# Minibinder design against a bacterial DUF2249 domain-containing protein

Target sequence: MIKPRQEEEWDMSEQTASSTQNEIDVRQLIPIKRHEKIFQLVDALAPGASFVLVNDHDPKPLYYQLEAEHPKQFSWTYVEKGPSVWRVEIGRISKAV

Starting binder sequence: MDFEKVKKELLELGKKYKNKSAREFFKQLIDFVFKEYPNVTSDEWDELQKYIVELYKMRGLLQ

Backbone model:
Amino acid sequence: MIKPRQEEEWDMSEQTASSTQNEIDVRQLIPIKRHEKIFQLVDALAPGASFVLVNDHDPKPLYYQLEAEHPKQFSWTYVEKGPSVWRVEIGRISKAV
Amino acid sequence: MDFEKVKKELLELGKKYKNKSAREFFKQLIDFVFKEYPNVTSDEWDELQKYIVELYKMRGLLQ
Repeated sequence: MIKPRQEEEWDMSEQTASSTQNEIDVRQLIPIKRHEKIFQLVDALAPGASFVLVNDHDPKPLYYQLEAEHPKQFSWTYVEKGPSVWRVEIGRISKAV
Repeated sequence: MDFEKVKKELLELGKKYKNKSAREFFKQLIDFVFKEYPNVTSDEWDELQKYIVELYKMRGLLQ
């Protein structure tokens, strides 16, 4: 009964430790460029996929935009709520067809 | 920053874009702030973004 350490660690680490591949940090971008980047990521989200947006202030306007344009299509979960670093996990809900 | 002046400018933009999509409404108002006030601080932005959200929430009342 041997579980590969890498498979167990990969599965648990990727989901619990917030993979760096899954985090997109926009703090390096000037604010006007952040919109373009964020919408590229949001528009590219496959159903069931998610990413963690890392920003230097509350991205609340994006929440209102997503709820208005795509009600019930995205999930929004604060992972870290400032004051200097904000992390929000944004996911695309799988469609029930 | 002169918040009274900036908020007045944002109000006028809110009126202009009140019937546009949420993406267009927020894009236009947010882009205005960073284009016209490129030195906006994080504290100043926090206050302005709250106002932009307020304008969106009340957009049906804007005249």

All structures and binding outcomes described here were computed, not measured.

## Binder helix 2 and the target surface around Q65 and H35

The first design carried A22Y. Binder A22, in helix 2, rested against target Q65 and E69 and made a backbone hydrogen bond to E69. Predicted binding dropped, and the starting binder remained the running best. The variant could not be placed reliably on the target, perhaps because tyrosine was too bulky for such a close approach between helices.

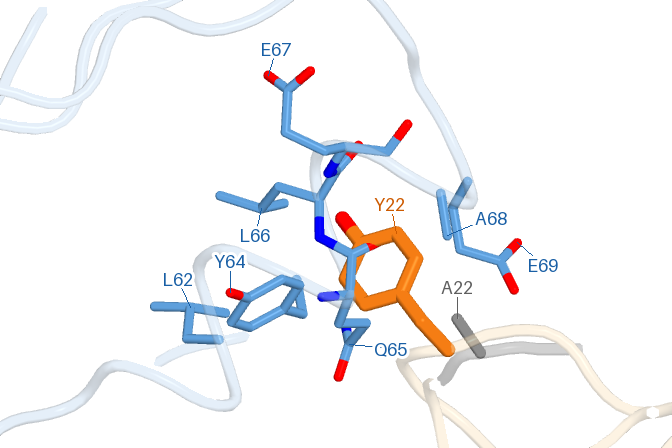
A22Y overlaid on the earlier pose near target Q65, A68 and E69, with the old side chain gray, the new one orange and target residues blue. The close-ups each come from a single predicted structure, whose polar contacts are dashed; the text goes by what most predictions agree on, which may be fewer bonds.

The second design paired A22T, at the same contact with target Q65 and E69, with F26K, which replaced a ring lying against target P61, Y64 and Q65. Its modelled affinity came out behind the running best. No dependable binding mode emerged. Trading an aromatic contact for a charge may have been costly, though neither mutation was tested alone.

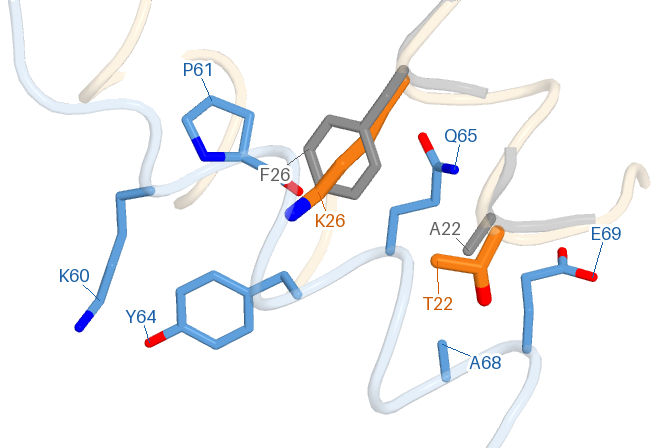
F26K and A22T overlaid on the earlier pose, with target P61, Y64, Q65 and E69.

A22H put histidine in place of the alanine beside target Q65 and E69. The target was predicted to find this a looser partner. The binder's placement was again uncertain, suggesting, as with tyrosine, too little room for a ring.

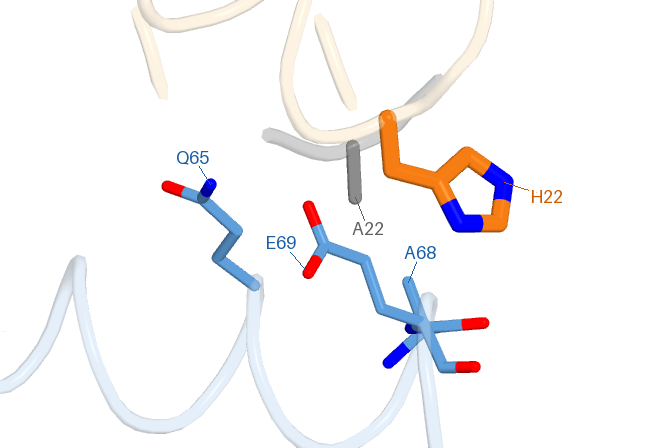
A22H beside target Q65, A68 and E69.

The next design combined A22V, facing target Q65 and E69, with V53G, which removed a helix 3 side chain touching target P61 and Y64. Computed binding was roughly maintained, and neither mutation was kept. Binder V22 touched target Q65, A68 and E69, while G53 made no lasting contact and binder K57 stopped packing against target Y64. Binder S42 and W45 gained hydrogen bonds to the target backbone at P83 and D58, respectively, and W45 also reached target P61. These gains may have offset the losses.

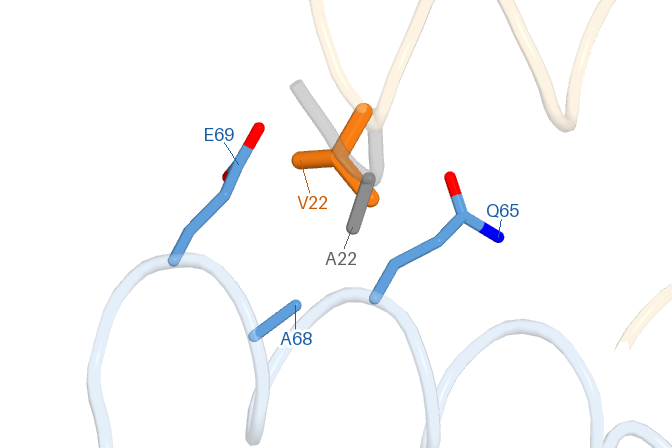
A22V with target Q65, A68 and E69.

K27L replaced a binder lysine that only grazed target H35. Predicted binding fell, and the complex had no well-defined arrangement. So faint an original contact does not explain the loss.

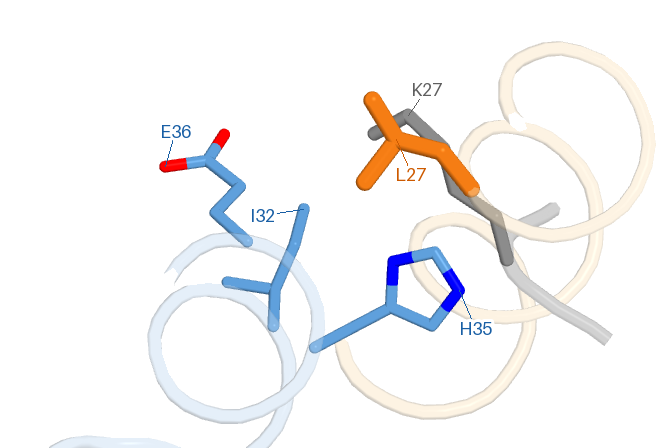
K27L near target I32, H35 and E36.

## The patch around target P31 and H57

W45E exchanged a helix 3 tryptophan that leaned on target H57 for glutamate. The variant's expected affinity trailed that of the running best. Its position on the target was unresolved; a charged carboxylate was probably a poor substitute for the largely nonpolar indole.

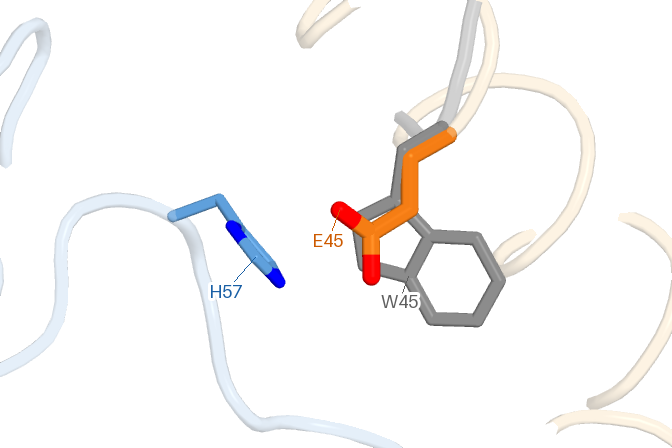
W45E overlaid on the earlier pose beside target H57.

F34W enlarged the binder ring that sat against target P31. The model made this an essentially unchanged partner for the target, and it was not carried forward. W34 still contacted the same proline, so the larger ring apparently fitted without finding anything more to touch.

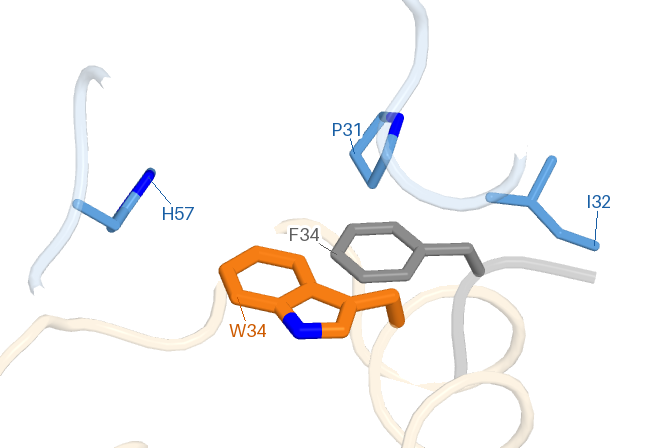
F34W with target P31, I32 and H57.

I30Y and S42N came together. Binder I30 had touched target H35 and P61, while binder S42 had no consistent partner. With both applied, predicted binding was greatly enhanced, and this became the running best. Binder Y30 lay against target H35 and Q65 and hydrogen-bonded to Q65, and binder N42 met target P31.

The binder also shifted, bringing its A22 onto target A68 and its F34 onto target I32 and H35. Binder A22 lost its backbone hydrogen bond to target E69, and binder R23 lost its contact with target F39 and its salt bridge to target D43. Better seating of aromatic rings on the target helix from P31 to H35 may have outweighed those losses, but the credit cannot be divided between the mutations.

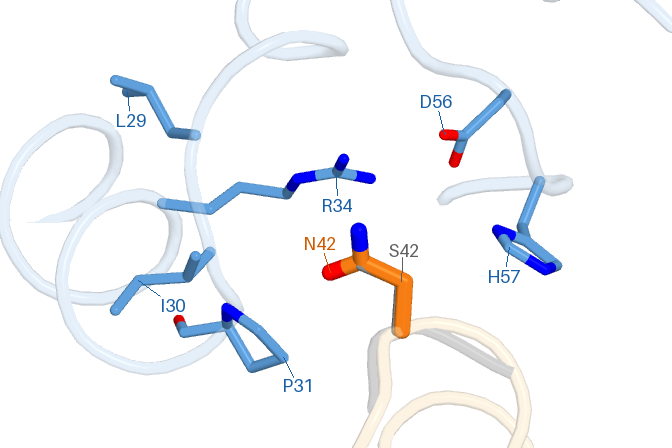
S42N near target L29, P31 and R34, with the old binder overlaid on the new pose.

## Along binder helices 2 and 3

On this new background, L61K changed a leucine near the binder's C-terminus that had no regular contact with the target. Predicted binding stayed about level, and the mutation was not retained. The lysine did not engage the target either, which probably explains the indifference.

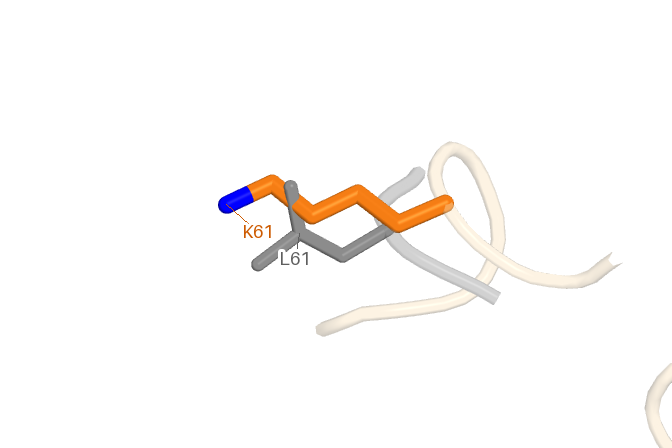
L61K, with no target residue close enough to be drawn.

F34Y added a hydroxyl to the binder ring now nestled against target P31, I32 and H35. Modelled affinity came out far behind the running best. Y34 kept those neighbours, while binder R23 lost contact with target E69. The hydroxyl may have been costly to bury, but the contacts alone do not account for so large a drop.

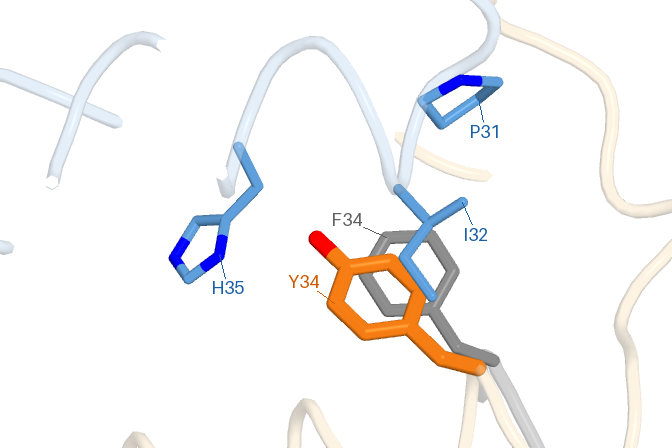
F34Y against target P31, I32 and H35.

A22I and F34A were made jointly, enlarging the alanine beside target A68 and E69 and removing the ring from target P31, I32 and H35. The target was expected to find this a much looser partner. No trustworthy pose was obtained. Crowding at binder position 22, lost packing at 34, or both could have been responsible.

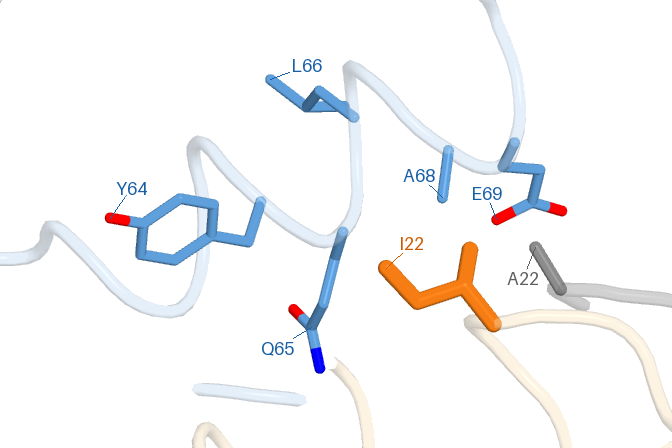
A22I near target Q65, A68 and E69.

V53I lengthened the binder side chain that met target P61 and Y64. With it applied, computed binding was reduced. I53 kept both partners and also reached target Q65, so lost contacts were not the explanation; the extra carbon may have crowded an already snug site.

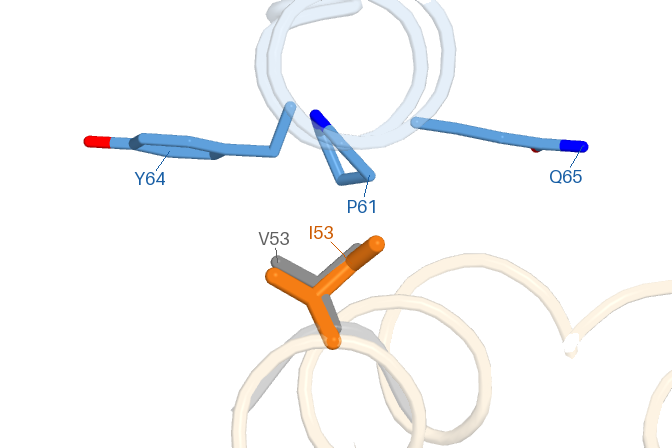
V53I with target P61, Y64 and Q65.

K27R and K57E altered two binder lysines: K27 had no persistent target contact in this pose, and K57 lay along target Y64. Predicted binding dropped sharply, and the model settled on no convincing complex. Glutamate offers less hydrocarbon to a tyrosine ring and reverses the charge, which may have mattered, although an effect of the arginine cannot be excluded.

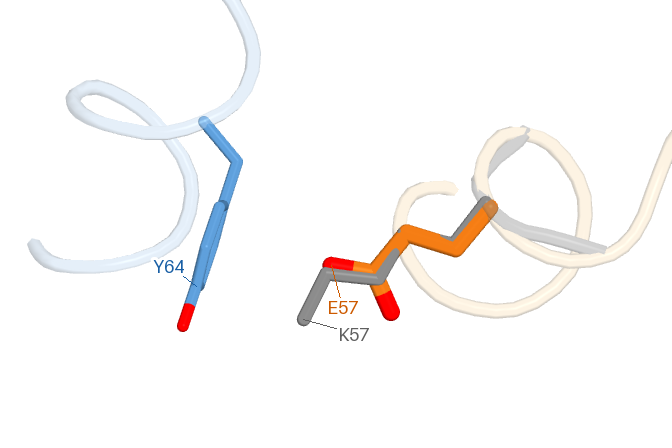
K57E overlaid on the earlier pose beside target Y64.

D43E extended the binder aspartate that hydrogen-bonded to target H57. Set against the running best, its expected affinity came out behind. E43 held no stable contact with the target, suggesting that the hydrogen bond depended on aspartate's shorter reach.

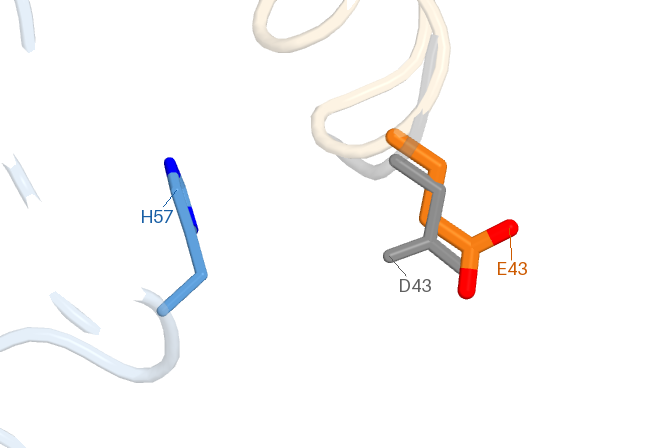
D43E beside target H57.

K57M replaced the binder lysine on target Y64 with an uncharged chain of similar length. The prediction was for about as tight a partner as before, and lysine stayed. M57 preserved the contact, so this site probably relied more on the chain's nonpolar length than on its positive charge.

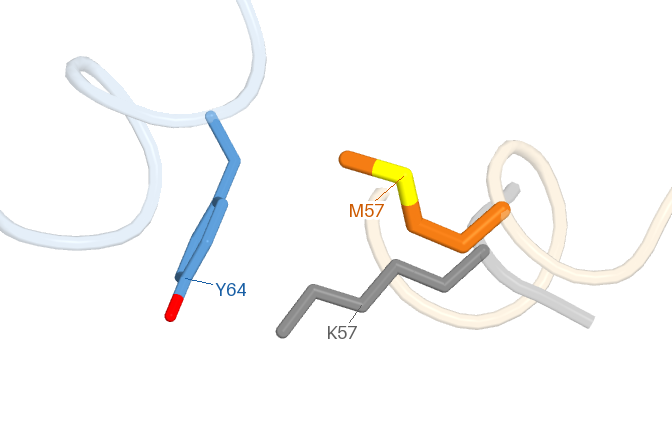
K57M against target Y64.

V40F, at a binder loop residue touching target P31, was combined with K57A at the contact with target Y64. With the pair applied, modelled binding was greatly reduced. F40 left the proline and merely brushed target H57, while binder A57 no longer held the tyrosine. Either loss of packing could have contributed.

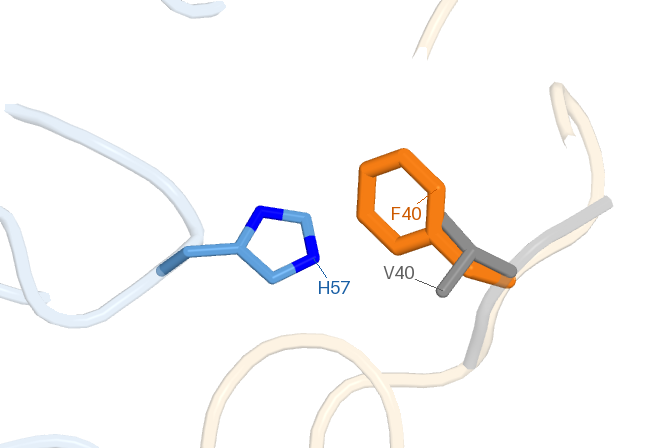
V40F near target H57, with the old binder overlaid on the new pose.

## The target's H57 loop and neighbouring helices

The next design joined R23K, at a contact with target E69, to D46Y, at a contact with target H57. Predicted binding rose, and both mutations entered the running best. Binder K23 stayed on target E69, which binder F26 now also touched. Binder Y46 spread across target H57, D58 and P61 and hydrogen-bonded to the D58 backbone. Covering this loop with a ring while removing a negative charge near D58 is a plausible explanation, though D46Y was not tested separately.

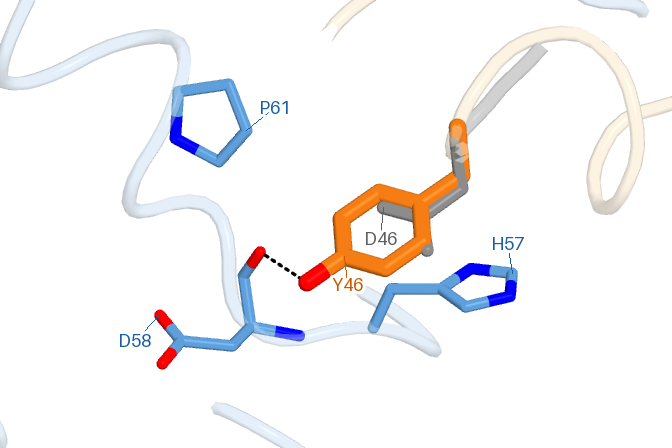
D46Y with target H57, D58 and P61.

W45M replaced the binder tryptophan, which by now rested on target P31. Its computed affinity came out ahead, making it the running best. M45 kept the proline contact and binder N42 gained one with target R34, while binder Y30 lost its packing and hydrogen bond with target Q65. A slimmer, flexible nonpolar chain may have let this end of helix 3 settle more comfortably, and the bond to Q65 appeared dispensable.

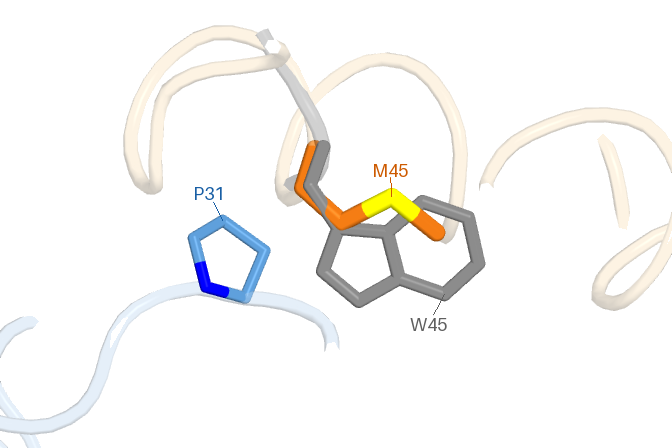
W45M against target P31.

F26I exchanged the binder ring spanning target Q65 and E69 for a branched aliphatic side chain. The target was predicted to find this a far looser partner, and phenylalanine stayed. I26 retained only the contact with Q65, probably lacking the reach and flat face needed to cover adjacent turns of the target helix.

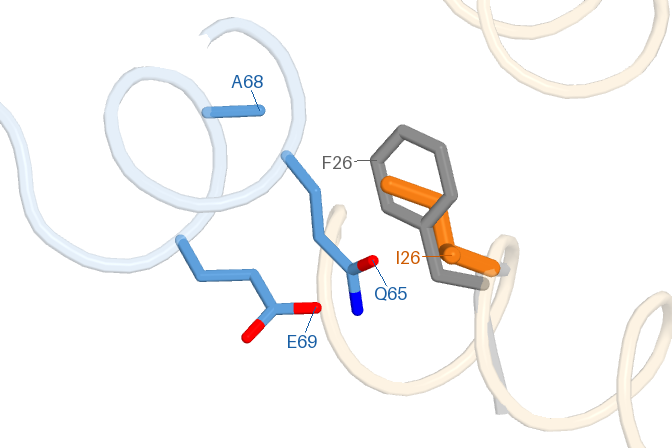
F26I near target Q65, A68 and E69.

## The whole interface

The best design overall carried R23K, I30Y, S42N, W45M and D46Y. It was predicted to bind far better than the starting binder, and its interface was modelled with confidence.

Final binder sequence: MDFEKVKKELLELGKKYKNKSAKEFFKQLYDFVFKEYPNVTNDEMYELQKYIVELYKMRGLLQ

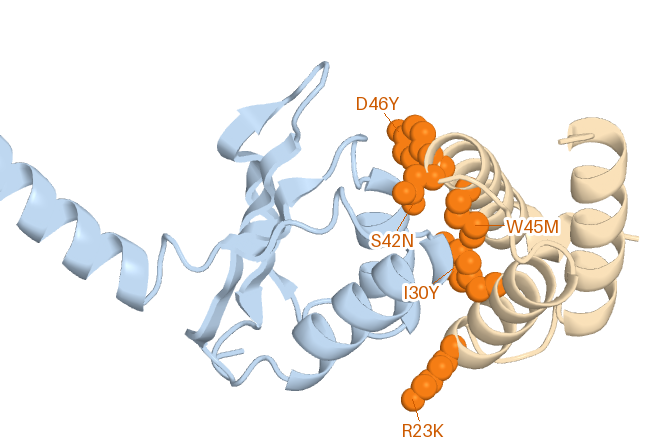
The final complex, with the target pale blue, the binder pale orange and side chains that differ from the start as orange spheres.

The predictions favored largely nonpolar cover for the target helix bearing P31, I32 and H35, supplied by binder Y30, F34, V40 and M45. Short polar side chains bordered that patch: binder N42 hydrogen-bonded to the backbone of target L29, and binder D43 to target H57. Binder Y46 combined ring packing on target H57 and P61 with a hydrogen bond to the backbone of target D58. Of the retained mutations, only W45M was shown to help by itself.

Along the target helix from P61 to E69, the predictions favored a small residue at binder position 22, phenylalanine at 26, nothing larger than valine at 53, and a long chain such as lysine or methionine at 57. Binder K23, Q49 and Y56 completed this face, the last two never varied.

The changes to avoid in the binder, by these predictions, were rings at 22, isoleucine at 26 or 53, leucine at 27, tyrosine at 34, and glutamate at 43 or 45.